Redesigning a minibinder for a Halobacterium cupin protein

The target is a cupin domain-containing protein from Halobacterium.

Target sequence: MTASETASHVVRRASDVEYETVDAADGMRKGVLLDDSDGAPNFAMRRFVLESGASVPEHTNEVEHEQYVLAGEYTVGIEGETYEVSAGDSLLVPAGAVHWYENDGDEEGAFICVVPNGDDSIELVE

Starting binder sequence: DEEQAELRRRNFRERLERRLGDDPEKIALLMSLFDVAVDEFRAGKISAKEVRKHARLIIKEYAQ

Computed backbone of the complex, before any changes:
Amino acid sequence: MTASETASHVVRRASDVEYETVDAADGMRKGVLLDDSDGAPNFAMRRFVLESGASVPEHTNEVEHEQYVLAGEYTVGIEGETYEVSAGDSLLVPAGAVHWYENDGDEEGAFICVVPNGDDSIELVE
Amino acid sequence: DEEQAELRRRNFRERLERRLGDDPEKIALLMSLFDVAVDEFRAGKISAKEVRKHARLIIKEYAQ
Repeated sequence: MTASETASHVVRRASDVEYETVDAADGMRKGVLLDDSDGAPNFAMRRFVLESGASVPEHTNEVEHEQYVLAGEYTVGIEGETYEVSAGDSLLVPAGAVHWYENDGDEEGAFICVVPNGDDSIELVE
Repeated sequence: DEEQAELRRRNFRERLERRLGDDPEKIALLMSLFDVAVDEFRAGKISAKEVRKHARLIIKEYAQ
């Protein structure tokens, strides 16, 4: 094993983030802020937007998700428990935990989501 | 798109079940109301955003 080289630093401007629709959800968009392609080998940082009226069906992921709420007020279900969250709240969704989101408000919701690099595929609950 | 239409129907049923519990007659009625919007979406007459707005209105009016 060779000695680790210093990784290049990155500052990504908000206007440079590309957002895409999350096909498994209705009204959710995802922007990858930083990940392994930027030289961050352990975690990916993403920003999600929940448009007014957005809903994300019950699903699981193989990796844990750490979240920090940036804006709005919306509802999160985790393993049968329901939480109303707002800016400043933090969440841990464990790997394999069934969860869902609803934004029934008139305002956009948004959150940061940090996951380990790797497979974070959405698995819908049948 | 048929896959997207079915996703929206399934998601809406989940939302109704969470809010109404074991009320199959009311769920069936509200699903039939929502299906009008889903059919228009399948036909390309309205957008996904418009379907979402219809879902919100149904929830607000009938499934608090």

All structures and outcomes here are computed predictions, and none has been checked by experiment.

The first mutant, R8→K/N11→F/D39→N, scores about level with the starting design. On the binder's first helix, K8 keeps the salt bridge to target D26, while F11 trades a hydrogen bond with target S55 for contact with the A24–D26 loop. Position 39, on the second helix, has no steady partner. Gains and losses may cancel, and the start remains the running best.

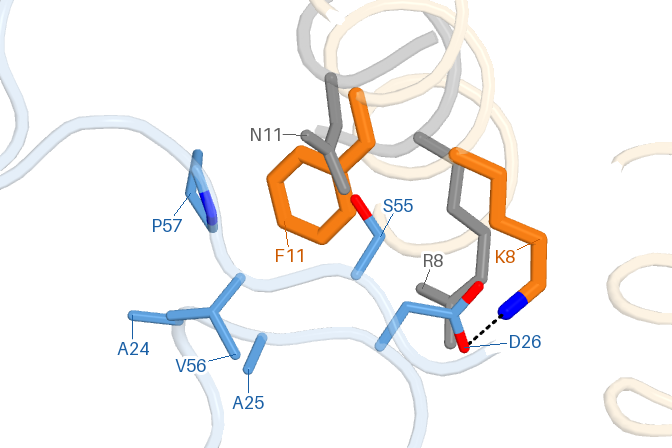
N11→F and R8→K near target D26, S55 and P57, with old side chains gray, new ones orange and target residues blue. Here and below, any dashes link polar atoms that lie close in one sampled model; a bond that most other predictions lack is treated as absent in the text.

R10→E/R18→N comes out far behind in the prediction, with no reliable placement on the target. Binder R10 had touched target L124 and hydrogen-bonded to the V125 backbone, while R18 lay against W100 and paired with E102. Giving up positive charge probably suits this acidic surface poorly.

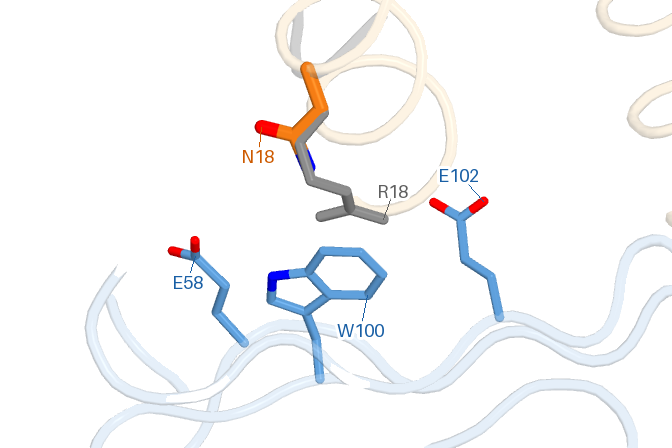
R18→N, overlaid on the earlier pose, near target E58, W100 and E102.

L7→E/A48→K underperforms in silico, and its binding mode is uncertain. Binder L7 had rested against target A24, and A48, on the third helix, only grazed D26. A carboxylate is a plausible misfit beside alanine, though the lysine could also contribute.

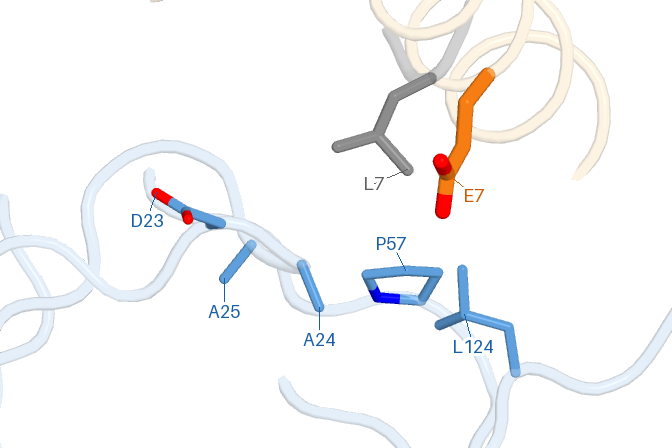
L7→E near target A24, A25 and P57.

L7→D/R10→M/R15→K scores below the running best, again without a dependable pose. Besides making position 7 acidic, it removes the arginine that bonded to target V125 and shortens the side chain that bridged target E102 and D104. Any of these could be responsible.

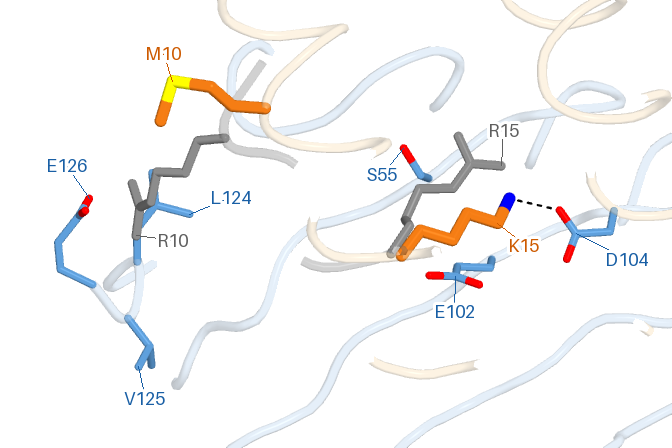
R15→K and R10→M near target E102, D104, L124 and V125.

R10→F/E14→R/R56→N is predicted to stabilize the complex and becomes the running best. Binder F10 settles against target P57. R14 replaces a like-charge encounter with target E58 by a salt bridge, and binder R18 now reaches E58 too. On the third helix, N56 gives up arginine's links to target S52 and D106 for hydrogen bonds to the D104 and G105 backbone. The charge reversal is an attractive explanation, but it is not tested alone.

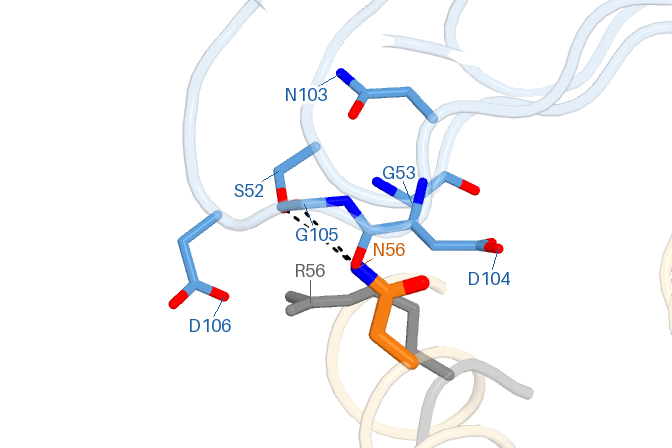
R56→N near target S52, D104, G105 and D106.

Q4→E/D39→N brings a predicted gain, and both replacements are kept. Neither position touches the target steadily, before or after. Elsewhere, binder N11 picks up target D26 and a hydrogen bond to S55, and R18 lies closer against E102. Any effect is presumably indirect; the contacts do not reveal its cause.

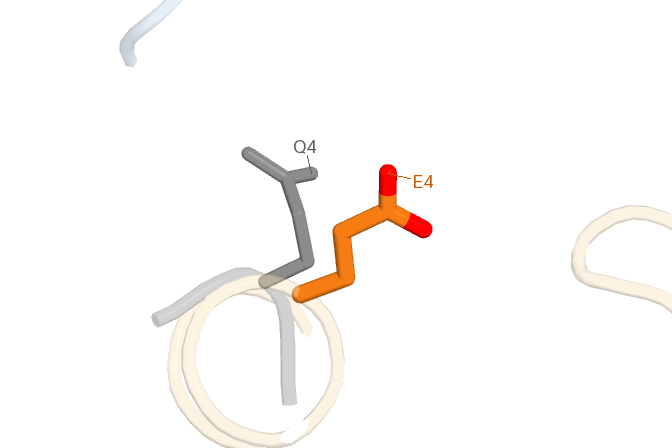
Q4→E, with no target residue close enough to be drawn.

With R15→N/R18→I/N56→S the predicted loss is large, and no convincing complex forms. The two binder arginines had paired with target E58, E102 and D104, which neither asparagine nor isoleucine can do ionically. Serine may also be too short for the target's N103–G105 backbone.

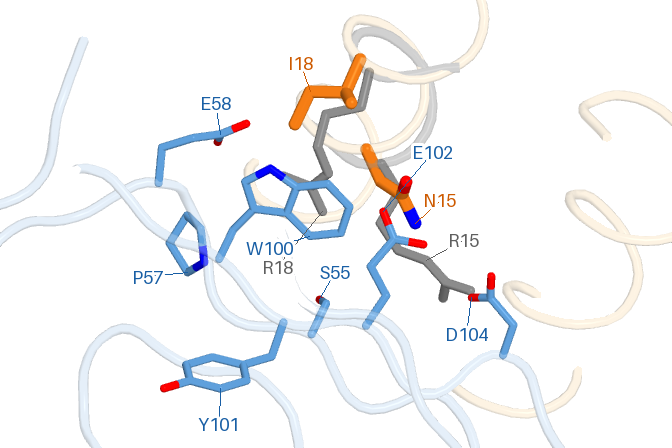
R15→N and R18→I, overlaid on the earlier pose, near target E58, W100, E102 and D104.

R8→Q outperforms the running best in silico and takes its place. Glutamine only brushes target D26, so a salt bridge is lost. Meanwhile binder N11 rests against target S55, and R18 gains a hydrogen bond to the V56 backbone while easing away from E102. The helix may seat better, and the bridge from position 8 appears dispensable.

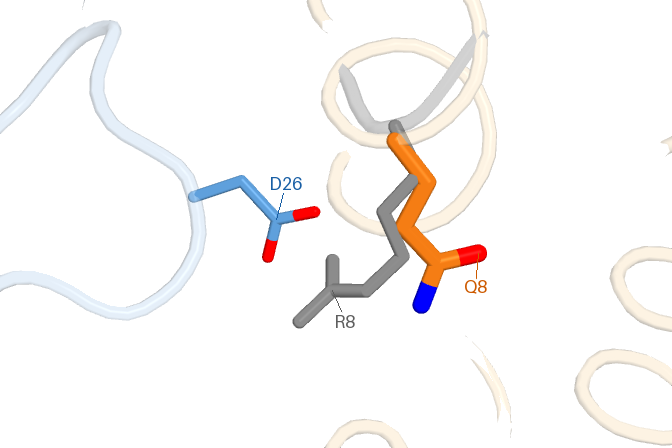
R8→Q beside target D26.

R14→V/R15→A/R52→Y falls far behind in the prediction and yields no trustworthy pose. The first two replacements remove salt bridges to target E58, E102 and D104. Binder R52, on the third helix, had lain over target G27 and G53 and paired with D26 and E51. Neutralizing both helices' contacts with these acids is the likely cost.

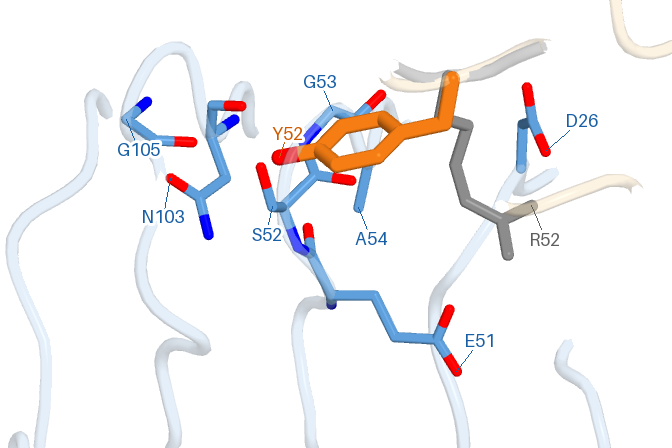
R52→Y, overlaid on the earlier pose, near target D26, E51 and G53.

Q8→K/E17→R/A28→D comes out ahead in the prediction, and all three replacements are carried forward. K8 restores a salt bridge to target D26, while binder positions 17 and 28 still have no steady partner. Binder R14 additionally meets target P57 and hydrogen-bonds to the V125 backbone. A more positive first helix may help, but since R8→Q was also favorable, the restored bridge cannot simply take the credit.

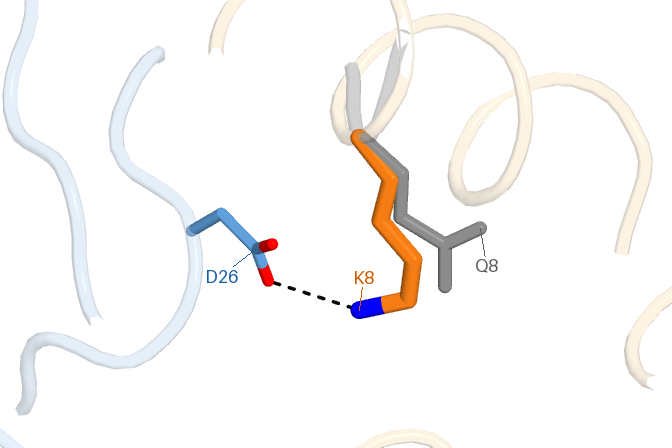
Q8→K beside target D26.

N11→Q is predicted to destabilize the complex severely. Glutamine keeps the hydrogen bond to the target A24 backbone and the contact with S55, but touches P57 instead of D26, and binder L7 loses target A24 and A25. One extra methylene seems to disturb how the helix meets this loop. Size alone is not the explanation, since phenylalanine was tolerated in the first mutant, on a different background.

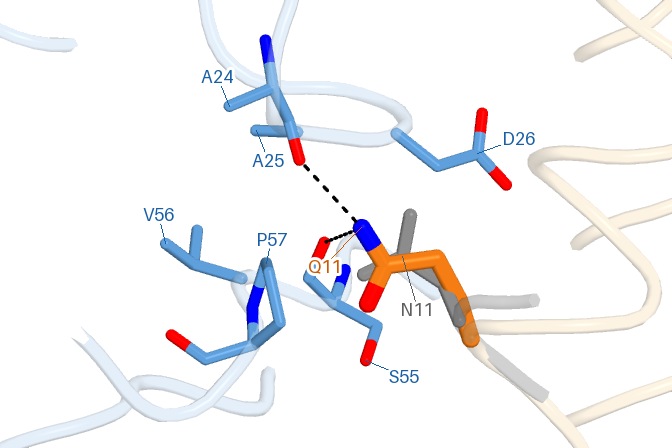
N11→Q near target A24, D26, S55 and P57.

R15→K/R19→N scores far below the running best. K15 still touches target E102 and pairs with D104, but lacks arginine's salt bridge to E102, its contact with S55 and its hydrogen bond to the G53 backbone. N19 loses both E102 and D104, and binder N11 slips from target A24 and D26. This acidic pair seems to prefer the reach and multiple donors of arginines, though the two replacements cannot be separated.

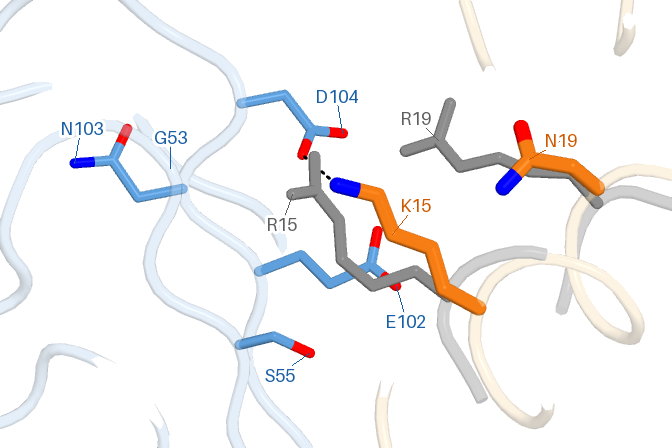
R15→K and R19→N near target G53, S55, E102 and D104.

A large predicted loss follows N11→W/R18→L/R19→H, whose position on the target is unresolved. Tryptophan may crowd the space between target A24 and S55. Leucine cannot reproduce R18's bonds to target E58, E102 and the V56 backbone, and a mostly neutral histidine is a poor substitute beside E102 and D104.

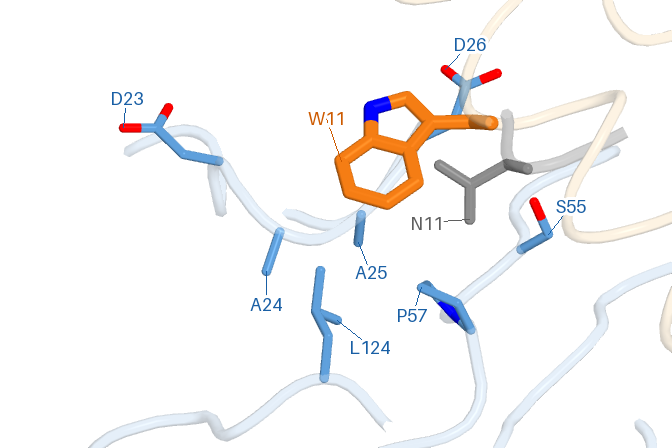
N11→W near target A24, D26, S55 and P57.

R17→N/K49→D/R52→N underperforms in silico. Binder position 17 stays out of steady contact, but D49 puts a negative charge near target E51, which lysine had only skimmed. N52 retains target G53 while losing G27 and the salt bridges to D26 and E51. The third helix has probably exchanged attraction for repulsion.

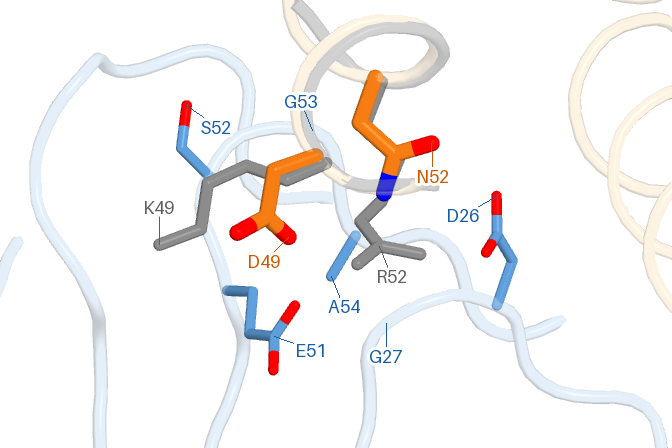
R52→N and K49→D near target D26, E51 and G53.

R17→K leaves the prediction essentially unchanged, so arginine stays. Neither side chain holds a steady contact with the target, and the charge is the same, which fits the indifference.

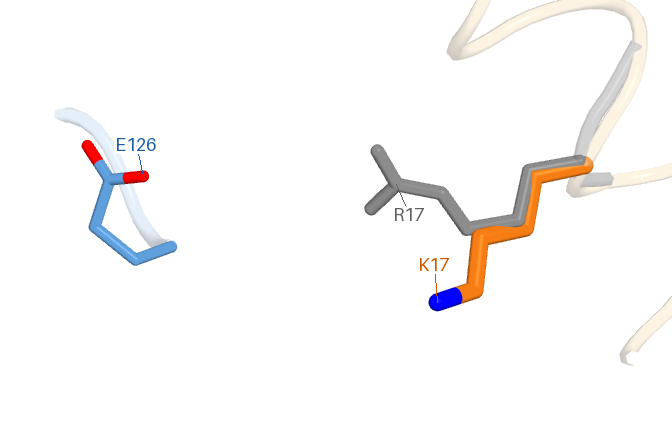
R17→K near target E126.

L7→Q/R18→D/R52→Q ends up far behind in the prediction, without a credible docked arrangement. It makes the binder's contact with target A24 and A25 polar, puts an acid where R18 met target E58 and E102, and removes R52's charge from D26 and E51. All three could contribute.

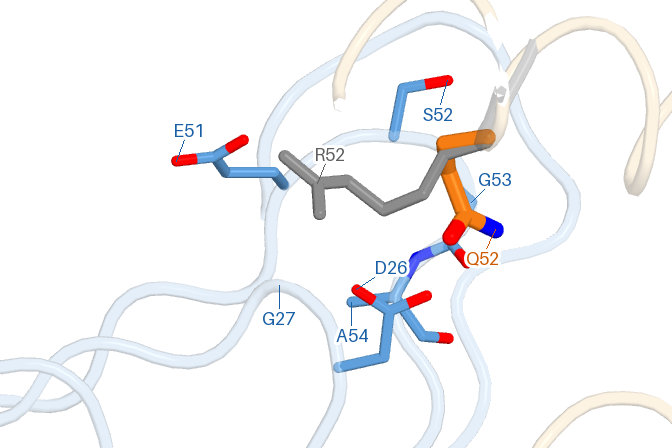
R52→Q, overlaid on the earlier pose, near target D26, E51 and G53.

N11→S/R15→N also scores far below the running best, and its pose is undetermined. Serine may not span the gap to target A24, D26 and S55, while asparagine lacks the length and charge with which R15 joined target G53, E102 and D104.

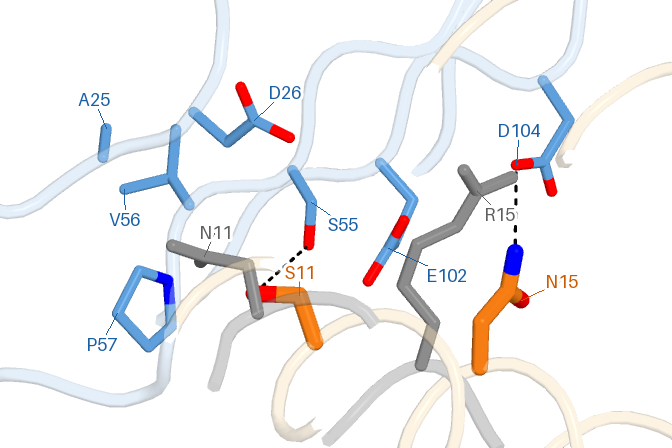
R15→N and N11→S near target D26, S55, E102 and D104.

The best design overall is the tenth mutant, which differs from the start by Q4→E/R8→K/R10→F/E14→R/E17→R/A28→D/D39→N/R56→N. It comes out far ahead of the start in the prediction, with a confidently modelled interface.

Final binder sequence: DEEEAELKRFNFRRRLRRRLGDDPEKIDLLMSLFDVAVNEFRAGKISAKEVRKHANLIIKEYAQ

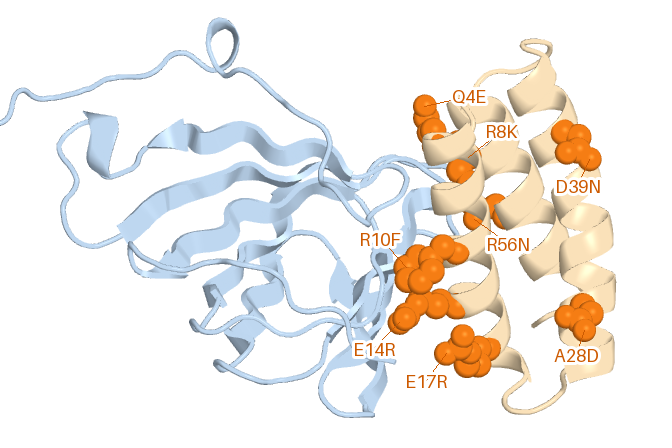
The final complex, with the target pale blue, the binder pale orange and side chains that differ from the start as orange spheres.

For this target, the predictions favor a binder that presents arginines to an acidic surface. On the first helix, R14 and R18 meet target E58, while R15, R18 and R19 engage E102, with R15 and R19 also reaching D104. On the third helix, R52 spans target D26 and E51. Most of this evidence comes from combined replacements, so it supports the set better than any one member.

Around these charges, the predictions favor nonpolar side chains at binder positions 7 and 10, with leucine against target A24 and A25 and phenylalanine against P57 and L124. Asparagine suits position 11, beside target A24, D26 and S55, and position 56, along the N103–G105 backbone. Position 8 accepts lysine or glutamine, and position 17 arginine or lysine. The changes to avoid are glutamine at 11, acidic or polar residues at 7, acids facing the target's carboxylates, and shorter or neutral substitutes for the central arginines.